# Mutations in a minibinder against a DUF7909 domain-containing protein

A serine at the end of a strand, in a neighbourhood rich in arginines, is the most distinctive residue of this site. The target is a DUF7909 domain-containing protein from sordariomyceta, and its partner is a helical minibinder of 67 residues.

Target sequence: MVSYLKLKLLAAAVGVSACTLPTDPSSNNITTGFGIQVQNPAAPVVHNRYMNLWSAGGGDQHLYLSPAGDAAFNLTLDNGVISRGIIHAVINGEYTADDNTTKLFMTERGDPKAYFQPVYGCNPDTDAVQLELDFISRAALPGGFICVRSASGDRHEFRYSPPGNTAVREDRPCYEVTLAVVQAPAA

Starting binder: MTKEQRDYALYYIINFIFDAKDDLEWAKEKGKPFRGNVIATNYDVDKVYEMSDEEVGELYEKFKRRQ

Predicted starting complex, target first:
Amino acid sequence: MVSYLKLKLLAAAVGVSACTLPTDPSSNNITTGFGIQVQNPAAPVVHNRYMNLWSAGGGDQHLYLSPAGDAAFNLTLDNGVISRGIIHAVINGEYTADDNTTKLFMTERGDPKAYFQPVYGCNPDTDAVQLELDFISRAALPGGFICVRSASGDRHEFRYSPPGNTAVREDRPCYEVTLAVVQAPAA
Amino acid sequence: MTKEQRDYALYYIINFIFDAKDDLEWAKEKGKPFRGNVIATNYDVDKVYEMSDEEVGELYEKFKRRQ
Repeated sequence: MVSYLKLKLLAAAVGVSACTLPTDPSSNNITTGFGIQVQNPAAPVVHNRYMNLWSAGGGDQHLYLSPAGDAAFNLTLDNGVISRGIIHAVINGEYTADDNTTKLFMTERGDPKAYFQPVYGCNPDTDAVQLELDFISRAALPGGFICVRSASGDRHEFRYSPPGNTAVREDRPCYEVTLAVVQAPAA
Repeated sequence: MTKEQRDYALYYIINFIFDAKDDLEWAKEKGKPFRGNVIATNYDVDKVYEMSDEEVGELYEKFKRRQ
């Protein structure tokens, strides 16, 4: 029963206090360019790494954890959809036998979109308030979650686990993650 | 088929092959059994780009049915 509201607010207070969350944003748009930091302290192999883009041909971009791929701090949220110019985040592909997940990737085509809502949460390392992208739905299908799984070449890829999925490959876990909205580091 | 239909089907096929090969390579790297689509791993992506519209359509339907 540890909630982020019980976390210490190191940036905001002298002494020990719970993370106090402001009212969530009402908008599902973020027009200032941002990057995404993946957070899961229980999974150090993925924790605090970034969503990078990797050209897959045909105008599509695969999504990998840093340092694989190209750093992206120019993402926008367009009506709940993570976008970069004409490409936007979608969930499509085969659901694999390993864990019944499929991929999250970027395309200019009309594949089923991944919808997110900005919410506030507490950074698990610092207890500071942070903006996060809460996964809402694959197209009109609500529920499920975004997770990160190992791929060849010591890369890690973003996947979607659909609602009600209990399939697990224990030697290839797909770690459920927080997607924190971050700004590019100063040059 | 239209260019848009071909591009959609072709891209789905290429991603299917890429994912199967990635899973195979992951299994090899980890010394684990491959549990994915063996048939997809045998395709050459470059040759798939050269397929006719009919071949692309047939391969698309074949791969889509395996979901």

That serine is target S152. The binder's first helix supplies most of the interface, running from target G58 and R109 at one end to S152 and R172 at the other. All structures and effects here are computed, by comparing predicted interfaces, and none is measured. Each candidate is made from the best design so far, called the parent.

1. If Y11S and D46E are made, the binder is predicted to bind far better. In the first helix, Y11 lies against target G58, D60 and R109; the serine instead touches target F105 and hydrogen-bonds to R109 and D111. Binder Y8 also settles against target N92 and P112. Removing the ring may let the helix seat better, and position 46 has no lasting contact either way, but neither mutation is tested alone. Both are carried forward.

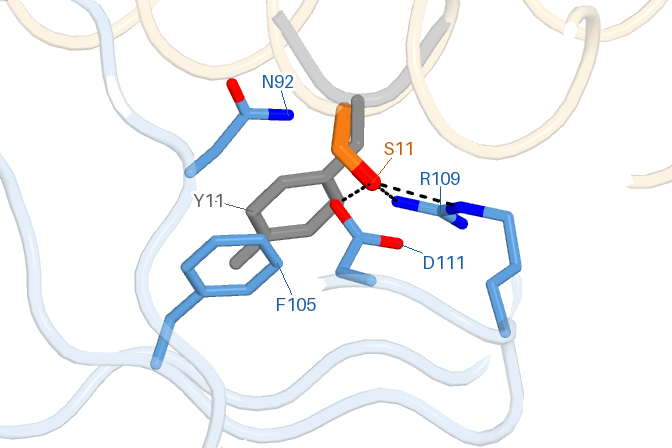
Y11S near target N92, F105, R109 and D111, with the old side chain gray (overlaid on the new pose), the new one orange and target residues blue. The close-ups each come from a single predicted structure, whose polar contacts are dashed; the text follows the consensus of the predictions, so the two can differ.

2. The next candidate carries D7P and D22E, and it is modelled as a far looser binder than the parent. Binder position 7 loses its contact with target R109, and proline may disturb the helix. The glutamate at 22 still reaches target S152 and R155, but gives up the aspartate's bond to the S152 backbone and its salt bridge with R172. Either mutation could be responsible, and the parent stays.

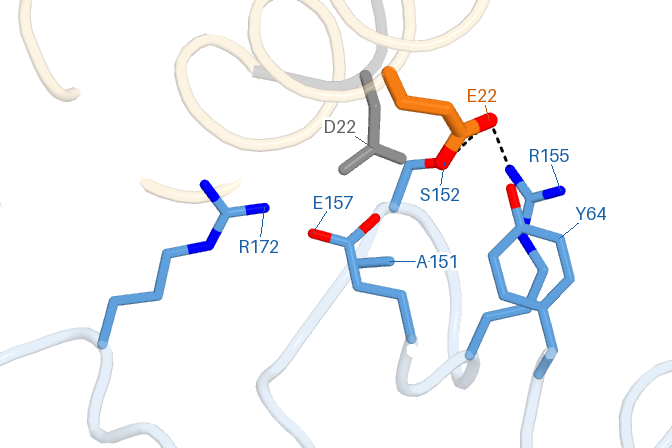
D22E among target Y64, A151, S152, R155, E157 and R172.

3. The predicted effect of D19E with Y49H on affinity is detrimental. Binder D19 forms salt bridges with target K103 and R159; the longer glutamate keeps R159 but loses K103 and leans on T96. In the binder's third helix, histidine still meets target G58 but lacks the tyrosine's hydrogen bond to D60. Both losses may contribute, and neither mutation is kept.

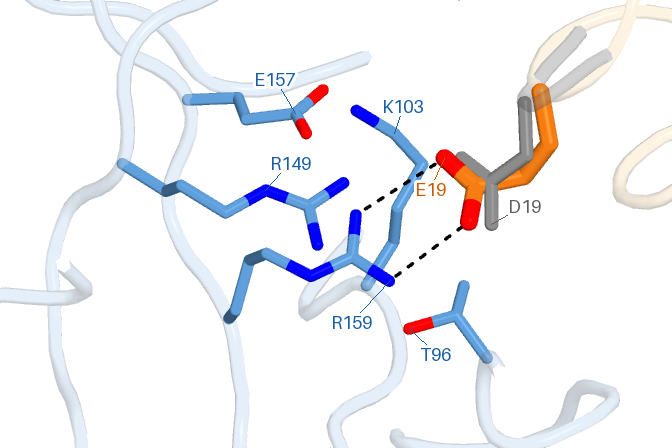
D19E beside target T96, K103, E157 and R159.

4. Once D22I and K32N are in the sequence, affinity is expected to be much lower. Isoleucine rests against target A151 but cannot reproduce the aspartate's bonds to S152, R155 and R172. In the binder's loop, N32 loses the lysine's salt bridge with target D171. Binder E25 picks up target S152 and R155, apparently without making up the difference. The pair is dropped.

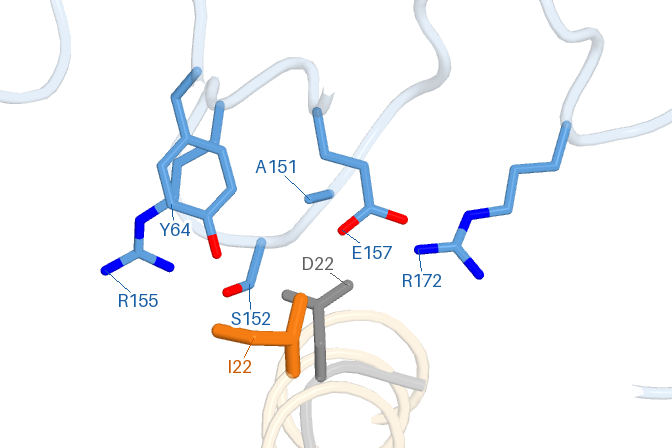
D22I with target A151, S152, R155 and R172.

5. There is reason to expect that S11K with D22H makes binding far weaker. Lysine trades the serine's hydrogen bonds to target R109 and D111 for a salt bridge with E108, while histidine only grazes target Y64 and S152, leaving the aspartate's polar network unmade. The binder shifts, and its Y8 lets go of target N92. The cost cannot be divided between the mutations, and the parent stands.

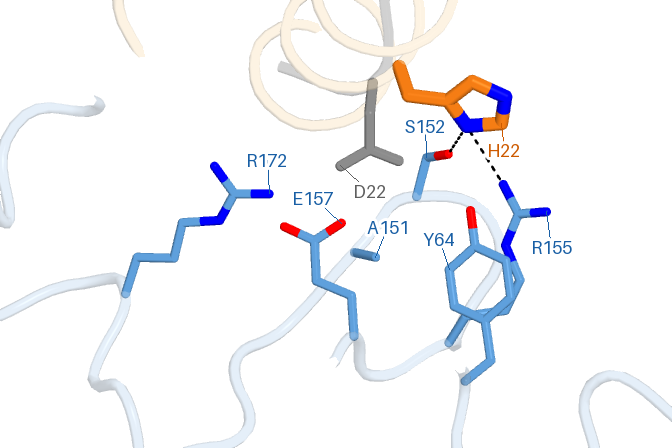
D22H near target Y64, S152, R155 and R172.

6. The computed affinity conferred by D7E trails that of the parent. Either acid lies against target R109, and binder Q67 even gains a contact with target E94. The contacts do not explain this result. Aspartate is retained.

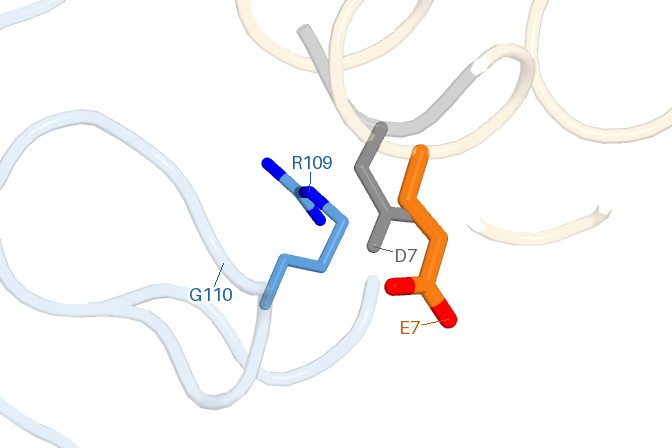
D7E next to target R109 and G110.

7. If L10V and F16V are made, the model has the binder binding better. In the first helix, L10 only brushes target R109, and V10 has no stable partner here. F16 makes no consistent contact in the parent, whereas V16 sits against target G93 and E94. Binder N37 also gains a hydrogen bond to target E94, and binder Y49 to the backbone of target G58. A compact side chain at 16 plausibly suits the target's loop, though its effect is not isolated. Both mutations enter the parent.

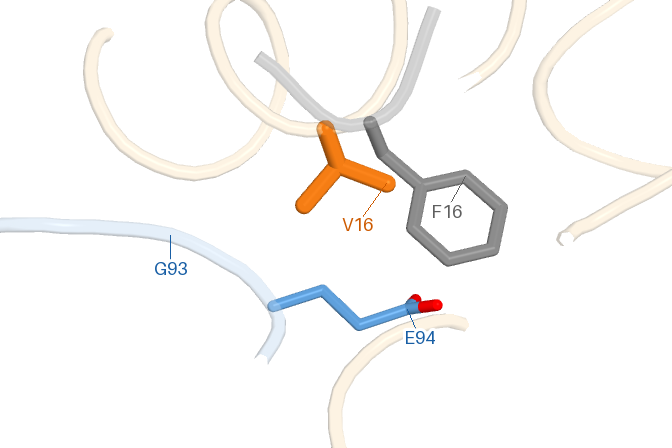
F16V beside target G93 and E94.

8. Here N15R and K30I are under evaluation, and the result is a looser predicted binder. Binder N15 hydrogen-bonds to the backbone of target N92; arginine instead forms salt bridges with target D60 and D111. The pose moves, and binder Y8 loses its packing against target N92 and P112. Isoleucine at 30 gives up only faint contacts with target S150 and D154. The new salt bridges may not repay the displacement, and both mutations are left behind.

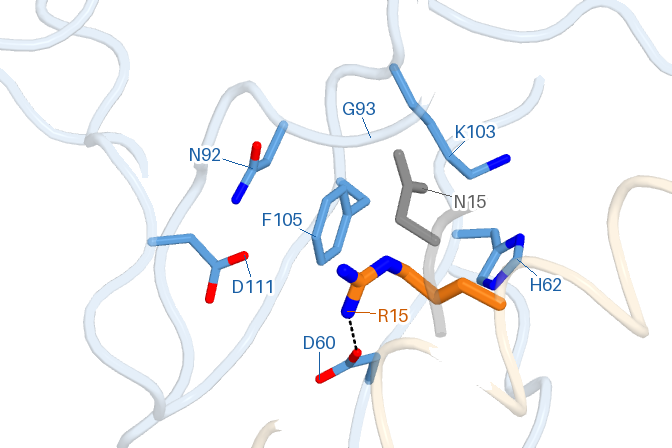
N15R among target D60, N92, F105 and D111.

9. For E25L, no effect on affinity is expected. Glutamate and leucine alike merely skim target S152 from the first helix, which suggests that charge matters little at this peripheral position. The parent keeps its glutamate.

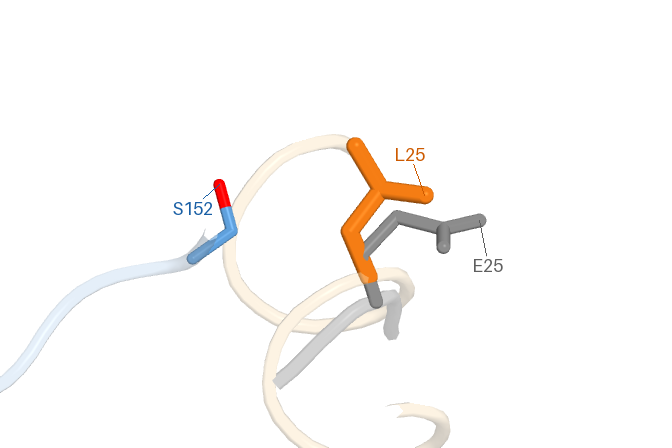
E25L alongside target S152.

10. Once E29D and Y49F are in place, predicted affinity is essentially unchanged. The shorter acid at 29 keeps the hydrogen bond to the backbone of target G153 but no longer rests on S152. Phenylalanine at 49 lacks the tyrosine's hydrogen bonds to target G58 and R109, yet lies against both. Ring packing may be enough there, unless the mutations offset each other. Neither is adopted.

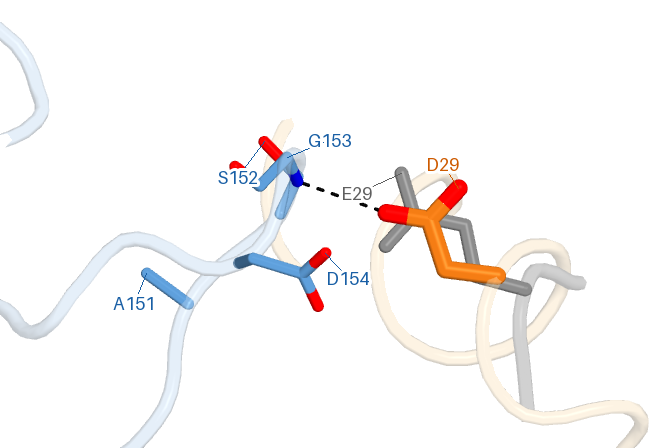
E29D near target A151, S152, G153 and D154.

11. We can expect N15Y to make binding neither appreciably stronger nor weaker. Tyrosine gives up the asparagine's bond to the backbone of target N92, but hydrogen-bonds to D60 and lies against H62, K103 and F105. Binder D22 also regains its salt bridge with target R172. This looks like an even exchange, and the parent remains.

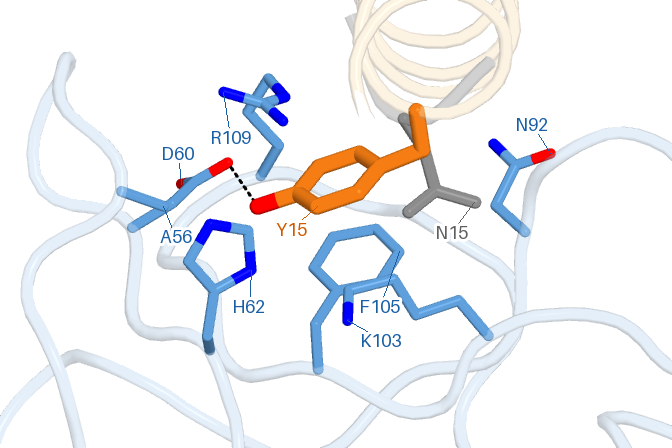
N15Y amid target D60, H62, N92, K103 and F105.

12. The modelled affinity conferred by D19N with E29Y falls far below the parent's. Asparagine at 19 still touches target K103 but, being neutral, loses the salt bridge with R159. Tyrosine at 29 swaps the bond to the backbone of target G153 for one to D154, and both it and binder W26 come away from target S152. The missing charge at 19 is a plausible cause, though E29Y may share the cost. Both are discarded.

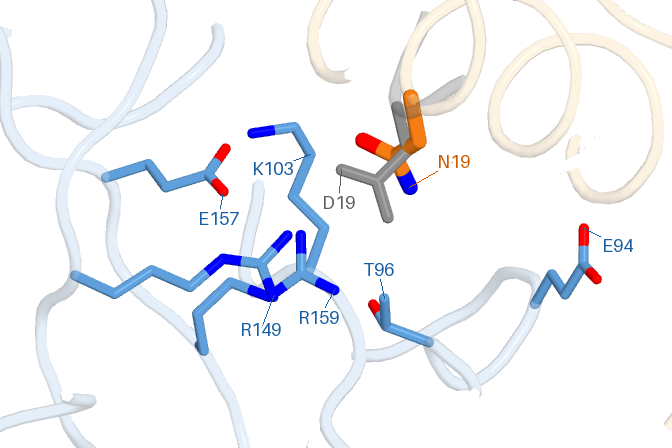
D19N with target K103, R149, E157 and R159.

13. If I14A is made, the binder is predicted to bind better. Isoleucine and alanine both make only glancing contact with target D60, so the direct contacts offer no explanation. Elsewhere, binder S11 gains a hydrogen bond to target N92 in place of D111, and binder Y49 bonds to target D60 and settles against R109. Alanine may give its neighbours room, or help through its preference for helices. This candidate becomes the parent.

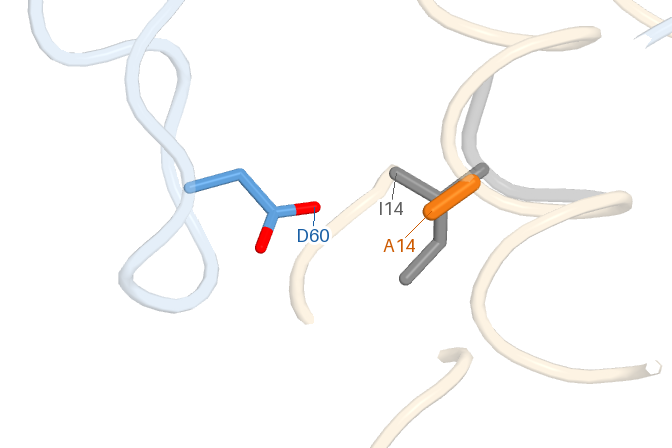
I14A opposite target D60.

14. This candidate combines W26Q and Y49N, and it is computed to bind far more loosely than the parent. Binder W26 spreads across target S150, A151, S152, R169 and R172. Glutamine hydrogen-bonds to target S150 and R172 but loses the packing against the arginines. Asparagine at 49 bonds only to the backbone of target G58, leaving D60 and R109. Lost aromatic surface at either position could account for the drop, so neither can be singled out. The parent is unchanged.

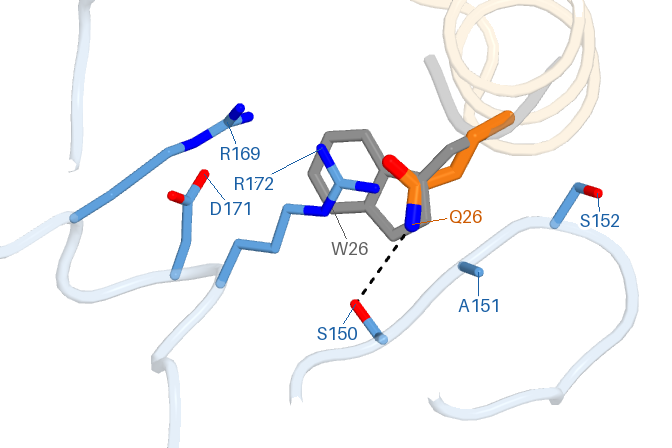
W26Q against target S150, A151, S152, R169 and R172.

15. The effect of D22L on predicted affinity is strongly detrimental. Leucine touches target Y64 and S152 but cannot form the aspartate's hydrogen bonds to S152 or its salt bridge with R155. Farther along the helix, binder Y8 and S11 lose their bonds to target N92. Because this mutation comes alone, it is direct evidence that position 22 matters, most likely through those polar contacts. Aspartate stays.

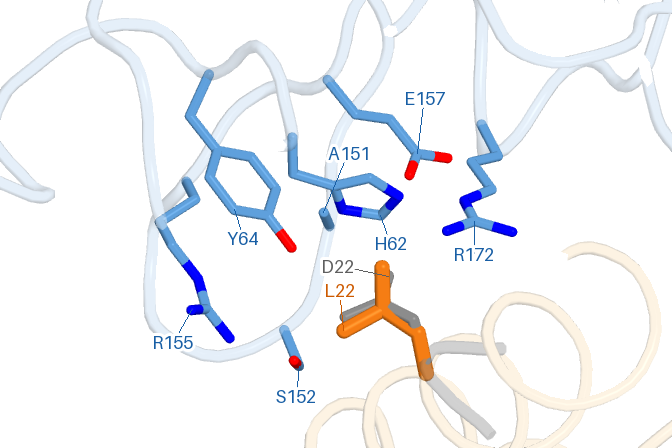
D22L near target Y64, S152, R155 and E157.

The best design overall is candidate 13, which carries L10V, Y11S, I14A, F16V and D46E. It is predicted to bind far better than the start, and its interface is modelled with confidence.

Final binder: MTKEQRDYAVSYIANVIFDAKDDLEWAKEKGKPFRGNVIATNYDVEKVYEMSDEEVGELYEKFKRRQ

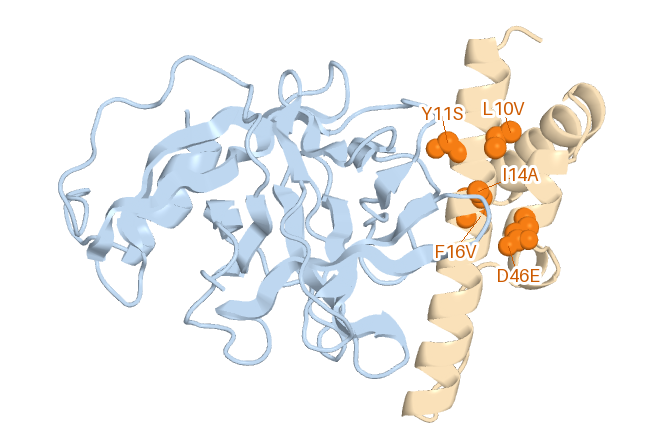
The final complex, with the target pale blue, the binder pale orange and side chains that differ from the start shown as orange spheres.

For this target, the predictions favor a helix that presents short acids to the basic patch. Binder D22 has the best support: it engages target S152 and R155, and every candidate replacing it fares far worse. Binder D19 pairs with target R159, and binder D23, never varied, with target R149 and R172. Aromatic rings appear preferred at binder 26, against the target's S150 strand and nearby arginines, and at binder 49, against target G58 and R109. The evidence for positions 19, 26 and 49, however, comes only from paired mutations.

Earlier in the helix, the predictions favor small side chains: alanine at binder 14 and, less certainly, serine at 11 and valine at 16, facing the target's N92 to E94 loop. Binder 15 accepts asparagine or tyrosine, and 25 accepts glutamate or leucine. The changes to avoid, on these predictions, are lengthening the binder's aspartates at 7, 19 or 22, removing the charge at 19 or 22, replacing its rings at 26 and 49 with amides, and placing long basic side chains at 11 or 15, where new salt bridges come with a displaced binder.